# Designing an antibody against a Streptomyces DUF3303 protein

How can an antibody grip a surface where greasy side chains lie among acidic ones? Nonpolar groups benefit from burial, while charged groups resist leaving water unless they find a partner. This site, spanning helix, loop and strand on a DUF3303 domain-containing protein from an unclassified Streptomyces, presents both kinds.

Target sequence: MRTLMTVQIDSAAGSRAVESGAMQQTLEHLVQQIEPEAAFFSPVDGLRTAFFLFDLKDPSDLPRLVEPAFRDFNARVHLTPAMNLDDLRAGMQKLGKA

Starting antibody variable domains: VH: QVQLVQSGAEVKKPGASVKVSCKASGYIAPLYKMHWVRQAPGQGLEYMGWIIASSGNINYAQKFQGRVTMTRDTSISTVYMEVRRLRSDDTAVYYCATILRSLSVWGQGTLVTVSS VL: DIVMTQSPSSLSASVGDRVTITCRASQNIGDDLHWYQHEPGKAPKLLIYAADNLKGGVTSRFSGSGSGTDFTLTISTLQPEDFATYYCLQRKSDIFTFGGGTKVDIK

Modelled complex:
């Protein structure tokens, strides 16, 4: 299932990670585990924030996927189902058939 | 989001080396594993290994250990794959690819011909 | 490296036929088995990921099944555009491996 993960990095933890080089290492590890089709980085609410669009195969994968963000970034993590345009068109067709 | 463009075809003699480039577009590309795959004429797809451009981390398939070197130049968003001590059976189309669970993006392929 | 044994290596079939291709892994790979279609001169195309998930935009004539060591790709009603070579790919290990391929020819 296509899923949007938002990782909002704690300000103090993020600053320590940048200074130590751990930011790059943790982000690389997250990308290797998540295998996102798209990723974006922007400050949100004054916090360094990562957005990963990926395929969540099974809810039991969540601890492995999110734990590095909790441990290394003291992050707030949000997960929501997401649609690209093709998914949305397919959903709208299903509504028309109902 | 990622597009991969490879260097042009090459003709080499046995014993020479070849270095194929793969330029990646897209902000996240340096964090992905960039995989290398080849196909010799009349043969199947053969996996060679991967490199992560951001860290320089690499891993080679056992068959290619000792003859293949993967490197990167992050300033131009490019990874390289070099095969040394070329033999005629190294003639193949070489692909770079991002190979994700539910998505893959492939370069256009680079024909390397090894002939006496 | 995990060895992927794919069979048959080639087959001849007519439009409308049901085609079945198998892959066997040398060790348990769970469901981390993926099917690709490859036409000469084009990049490989992902059809089925994680054993049985149809890639978005791929025709429902393709289906996958299996887990552990034994996997199957099925084409329910072969069409002219389906004459290509098919590969399984395991991604369970850090080093991926392809099956030997199955060439599907007309007749």
């Amino acid at each position: 299932m296509r899923t949007l993960m938002t990782v909002q990095i704690d300000s103090a933890a993020g600053s320590r990670a940048v200074e130590s080089g751990a930011m790059q290492q943790t982000l690389e590890h997250l990308v290797q585990q998540i295998e996102p089709e798209a990723a974006f980085f922007s400050p949100v609410d004054g916090l360094r924030t990562a957005f990963f669009l990926f395929d969540l195969k099974d809810p039991s994968d969540l601890p492995r996927l999110v734990e590095p963000a909790f441990r290394d970034f003291n992050a707030r993590v949000h997960l929501t189902p997401a649609m690209n345009l093709d998914d949305l068109r397919a959903g709208m067709q299903k509504l028309g058939k109902a | 989001q990622v597009q991969l463009v490879q260097s042009g075809a090459e003709v080499k003699k046995p014993g020479a080396s070849v270095k194929v480039s793969c330029k990646a577009s897209g902000y996240i590309a340096p964090l992905y594993k960039m995989h290398w795959v080849r196909q010799a004429p009349g043969q199947g797809l053969e996996y060679m290994g991967w490199i992560i451009a951001s860290s320089g981390n690499i891993n080679y398939a056992q068959k290619f250990q000792g003859r293949v070197t993967m490197t990167r130049d992050t300033s131009i968003s490019t990874v390289y794959m070099e095969v040394r001590r070329l033999r005629s059976d190294d003639t193949a189309v070489y692909y770079c690819a991002t190979i994700l669970r539910s998505l893959s993006v492939w370069g256009q392929g680079t024909l390397v011909t090894v002939s006496s | 490296d995990i060895v992927m044994t794919q069979s048959p290596s080639s087959l001849s079939a007519s439009v409308g036929d049901r085609v079945t291709i198998t892959c066997r892994a040398s060790q348990n790979i769970g469901d981390d088995l993926h099917w690709y279609q490859h036409e000469p001169g084009k990049a490989p195309k992902l059809l089925i990921y994680a054993a049985d998930n149809l890639k978005g935009g791929v025709t429902s004539r393709f289906s996958g099944s299996g887990s552990g060591t034994d996997f199957t790709l099925t084409i329910s009603t072969l069409q002219p555009e389906d004459f290509a070579t098919y590969y399984c790919l395991q991604r369970k290990s850090d080093i991926f491996t392809f099956g030997g391929g199955t060439k599907v020819d007309i007749k």

All structures and outcomes here are a structural model's predictions, unverified by experiment. Antibody positions are labelled heavy or light and numbered sequentially along each chain. Each design mutates the current lead, initially the starting antibody, and is compared with it.

## Heavy Y32D + I99D, light R91K

Q: What happens with heavy Y32D + I99D and light R91K?

A: The design ranks worse. In the current lead, heavy Y32 lies against target V31 and P36 and hydrogen-bonds to the P36 backbone. Heavy I99 grazes target E35, which forms a salt bridge with light R91. The mutant cannot be placed reliably. New aspartates near E35 may be repelled, but no mutation is tested alone.

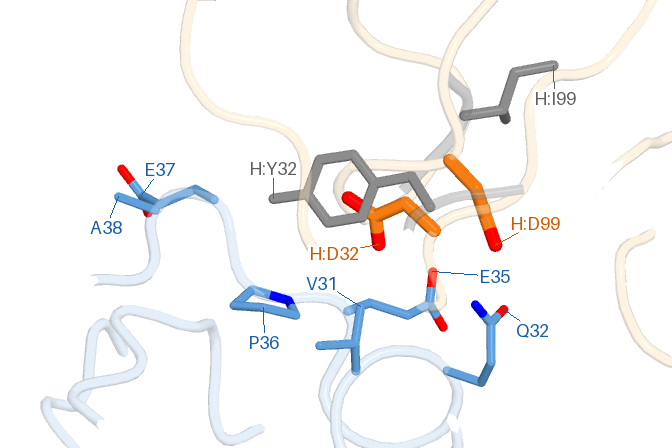
Heavy Y32D + I99D on the earlier pose near target V31, E35 and P36, with old side chains gray, new ones orange and target residues blue. Each close-up shows one of several predicted models, with close polar atoms joined by dashes; the discussion ignores those that don't recur across predictions.

## Light K55Q

Q: How does light K55Q fare?

A: It is inferior by the score. Light K55 has no persistent contact with the target, yet with glutamine the binding position becomes uncertain. Contacts do not explain this, though losing positive charge might matter against an acidic site.

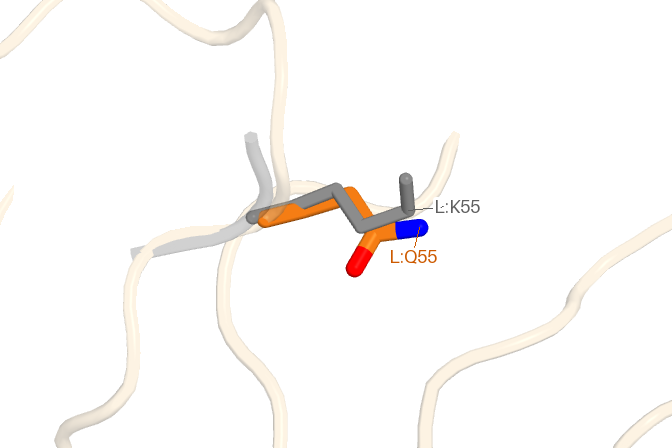
Light K55Q on the earlier pose, with no target residue close enough to draw.

## Heavy L31I + I52N + N57Y

Q: What comes of heavy L31I + I52N + N57Y?

A: The calculation disfavors it. In the current lead, heavy L31 rests against target E28 and V31, heavy I52 meets target E28 and Q32, and heavy N57 brushes E28. No dependable arrangement emerges for the mutant. Changes in shape and polarity may together spoil the fit along this helix.

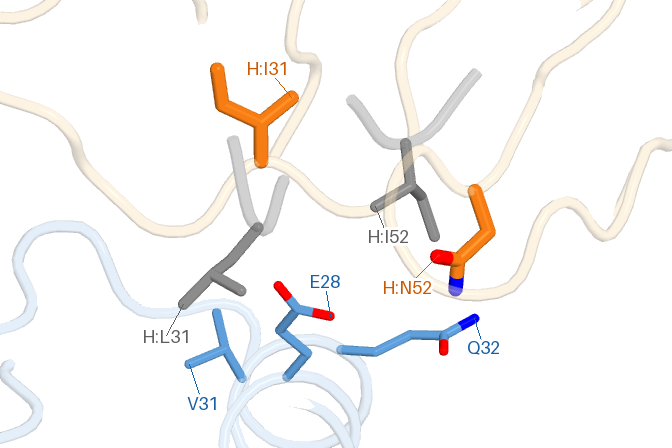
Heavy L31I + I52N beside target E28, V31 and Q32.

## Light D32Y

Q: What does light D32Y do?

A: It ranks better and becomes the current lead. The aspartate had no lasting contact, and the tyrosine only skims target R64. Elsewhere, heavy Y27 gains contact with target F40 and heavy R101 with target E35 and D55, while heavy L103 loosens from target E37. The benefit may be indirect, through resettled loops or reduced negative charge.

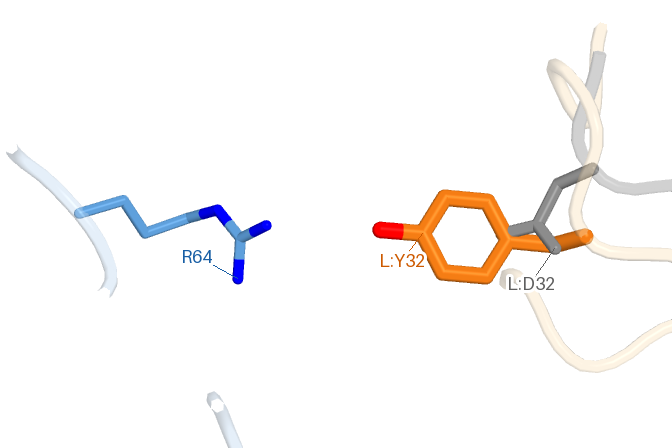
Light D32Y near target R64.

## Heavy P30H + Y32R + L100G

Q: How does heavy P30H + Y32R + L100G compare?

A: It is superior by the score, and all three mutations carry forward. Heavy position 30 makes no regular contact either way. Heavy R32 keeps the hydrogen bond to the target P36 backbone but gives up tyrosine's packing, and heavy G100 largely withdraws from target E35. Light Y49 gains packing and a hydrogen bond with target D55, while light D31 loses packing against target K57. Arginine may suit the acidic surroundings, though this design cannot apportion credit.

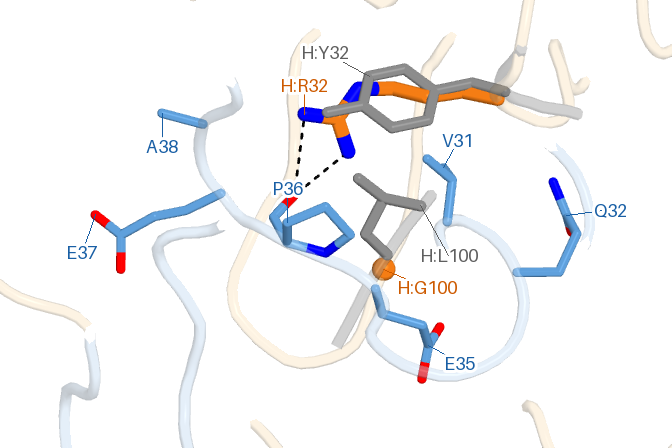
Heavy Y32R + L100G near target V31, E35, P36 and E37.

## Heavy R32Y

Q: What follows from the reversion heavy R32Y?

A: The design ranks far worse. Heavy R32 hydrogen-bonds to the target P36 backbone, whereas the tyrosine version has no trustworthy placement. Arginine therefore matters in this background, perhaps because its charge complements target E35 and E37.

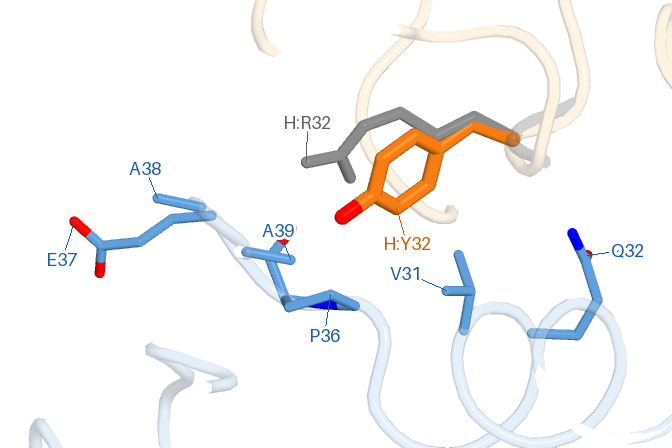
Heavy R32Y on the earlier pose near target V31, P36 and E37.

## Heavy L103V, light G30D

Q: What is the effect of heavy L103V with light G30D?

A: The calculation favors the pair, which joins the current lead. Heavy L103 only grazed target P36 and E37, whereas valine settles against E37, perhaps fitting better for being compact. Light position 30 has no consistent contact before or after, and its contribution cannot be separated.

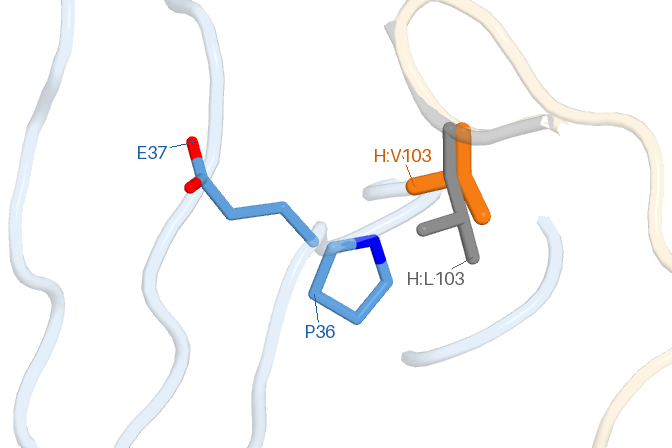
Heavy L103V beside target P36 and E37.

## Heavy L31V

Q: Where does heavy L31V stand?

A: It is predicted to bind much more weakly. Valine retains contact with target E28 and V31 but loses leucine's contact with target L27 and the backbone hydrogen bond to target Q32. Heavy I28 also leaves target F41. The shorter side chain probably cannot fill this patch of helix.

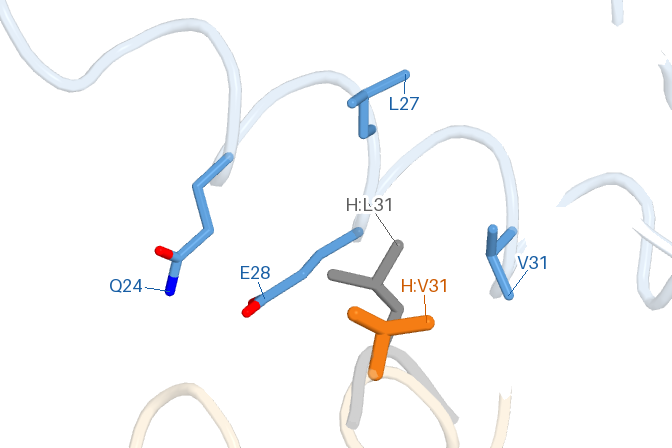
Heavy L31V facing target L27, E28 and V31.

## Heavy M34I + S102T + V103I

Q: What results from heavy M34I + S102T + V103I?

A: This design ranks better and takes over as the current lead. Heavy T102 sits against target D55, which serine only brushed. Heavy I103 trades valine's packing for a faint touch on target P36 and E37, and heavy position 34 still has no regular contact. Light Y49 loses its hydrogen bond to D55. Threonine's extra methyl may help, but it is not tested alone.

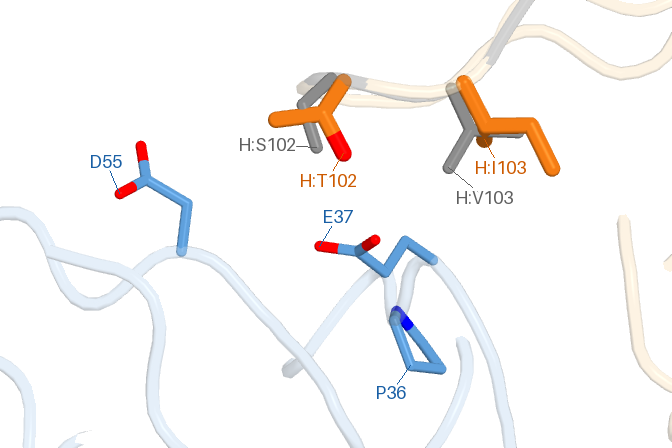
Heavy S102T + V103I near target P36, E37 and D55.

## Heavy Y27F + K33R + S54D

Q: How is heavy Y27F + K33R + S54D judged?

A: It is far inferior by the score. Heavy F27 adds contact with target F41, and heavy R33 adds a hydrogen bond to target Q32. Heavy I28 exchanges target F41 for P36. Heavy D54, however, loses serine's hydrogen bonds to target Q24 and E28. Replacing a hydroxyl with a negative charge beside E28 is a plausible cause, though not an isolated one.

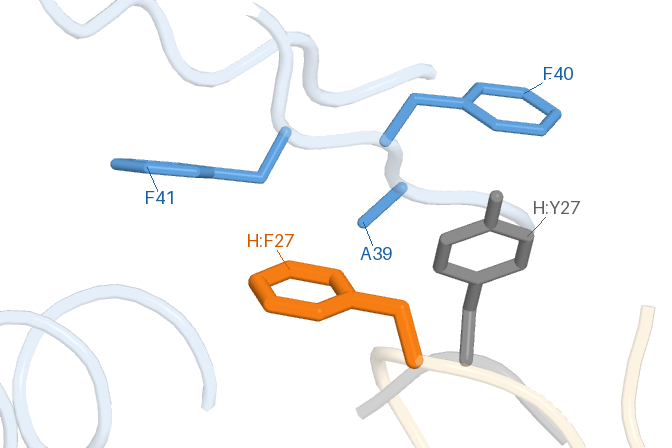
Heavy Y27F beside target A39, F40 and F41.

## Heavy L31F

Q: What does heavy L31F bring?

A: It ranks about level, so leucine stays. Phenylalanine preserves leucine's contacts and also reaches target Q24, while heavy I52 gains contact with target Q32. Meanwhile heavy Y27 loses target F40 and heavy I28 loses target F41. Gains on the helix seem to be offset on the strand.

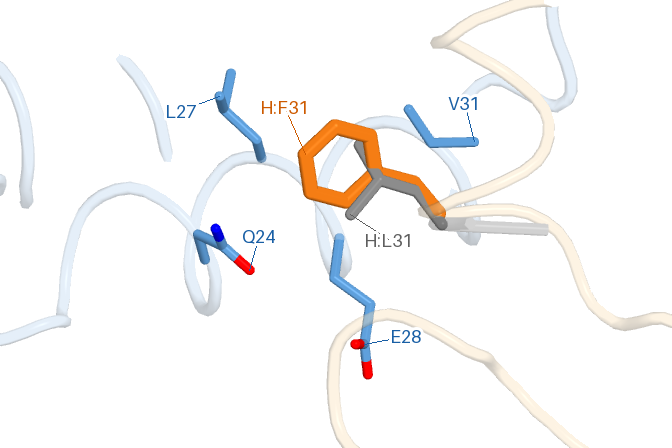
Heavy L31F facing target Q24, L27, E28 and V31.

## Heavy R32Y

Q: How does heavy R32Y perform in the present background?

A: The calculation strongly disfavors it. Tyrosine keeps the hydrogen bond to the target P36 backbone, but the antibody shifts and heavy I28 loses target V31 and F41. That bond alone evidently does not account for arginine's advantage; its charge or flexibility may help seat the loop.

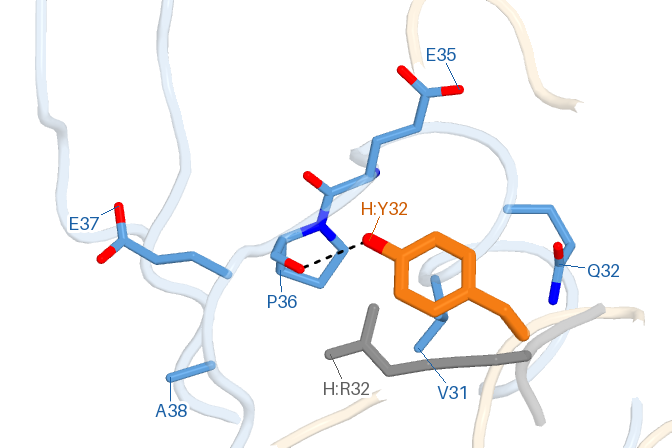
Heavy R32Y near target V31, E35, P36 and E37.

## Heavy L31Y + T102P, light D31E

Q: What about heavy L31Y + T102P with light D31E?

A: The combination ranks far worse. In the current lead, heavy L31 covers target L27, E28 and V31, heavy T102 meets target D55, and light D31 forms a salt bridge with target K57. The mutant's placement is unresolved. A buried hydroxyl, a proline-constrained loop or a lengthened acid could each be responsible.

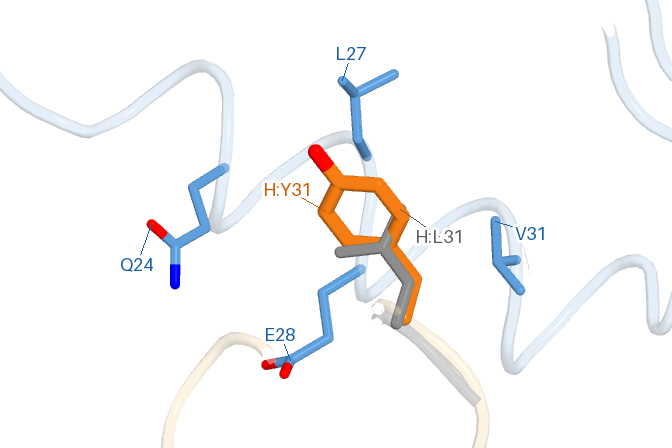
Heavy L31Y near target Q24, L27, E28 and V31.

## Heavy G100R

Q: What happens with heavy G100R?

A: Predicted binding is much weaker. Glycine just grazes target E35, and with arginine the model finds no convincing arrangement, despite the opposite charges. Earlier leads accommodated leucine here, so size alone is an incomplete explanation. Arginine may crowd the present loop or sit poorly beside heavy R101.

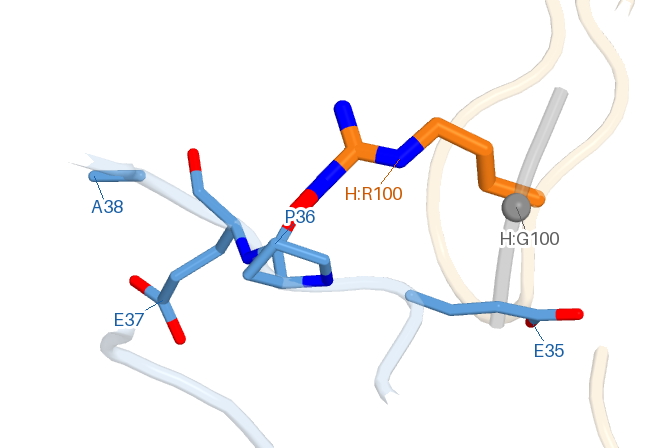
Heavy G100R near target E35, P36 and E37.

## Heavy Y27R + I28H

Q: How does heavy Y27R + I28H turn out?

A: It is greatly inferior by the score. Heavy R27 loses tyrosine's contacts with target A39 and F40. Heavy H28 keeps target A39 but loses V31 and F41, and heavy L31 parts from target L27. Polar replacements appear poorly suited to this nonpolar surface.

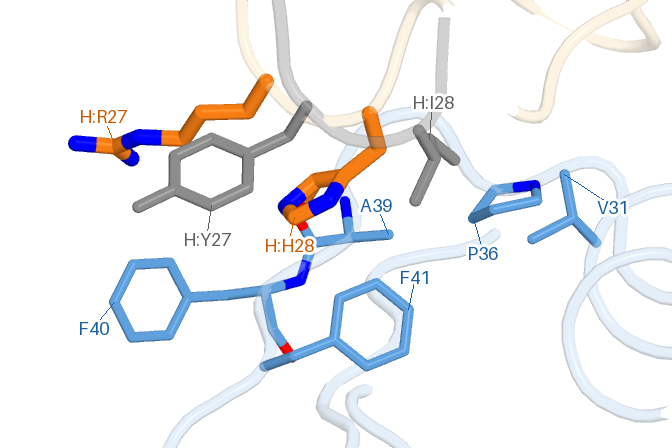
Heavy Y27R + I28H near target V31, A39, F40 and F41.

## What this target wants

The best design comes from the heavy M34I + S102T + V103I step. Relative to the start, it carries heavy P30H + Y32R + M34I + L100G + S102T + L103I and light G30D + D32Y. It ranks far better, with a confidently predicted interface.

Final sequences: VH: QVQLVQSGAEVKKPGASVKVSCKASGYIAHLRKIHWVRQAPGQGLEYMGWIIASSGNINYAQKFQGRVTMTRDTSISTVYMEVRRLRSDDTAVYYCATIGRTISVWGQGTLVTVSS VL: DIVMTQSPSSLSASVGDRVTITCRASQNIDDYLHWYQHEPGKAPKLLIYAADNLKGGVTSRFSGSGSGTDFTLTISTLQPEDFATYYCLQRKSDIFTFGGGTKVDIK

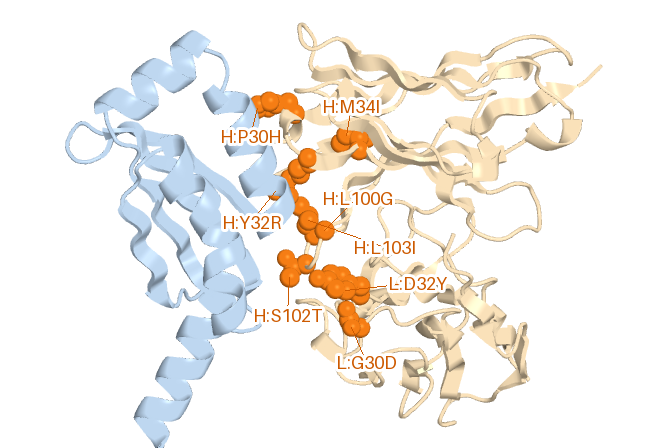
The final complex, with the target pale blue, the antibody pale orange and side chains that differ from the start as orange spheres.

The predictions favor hydrophobic side chains at heavy 27, 28 and 31, covering target L27, V31 and A39 through F41. At heavy 31, leucine or phenylalanine reaches far enough. They prefer arginine to tyrosine at heavy 32, beside the target P36 backbone.

Polar partners complete the modelled interface. Heavy S54 and S55 offer hydroxyls to target E28, while heavy I52 and K33 lie against target E28 and Q32, respectively. Heavy R101 forms a salt bridge with target D55, which heavy T102 also touches. Light R91 pairs with target E35, and light D31 with target K57.

The calculation disfavors valine at heavy 31, arginine at heavy 100 and glutamine at light 55. Combined mutations also suggest avoiding polar replacements at heavy 27 and 28, and new acids beside target E28 or E35.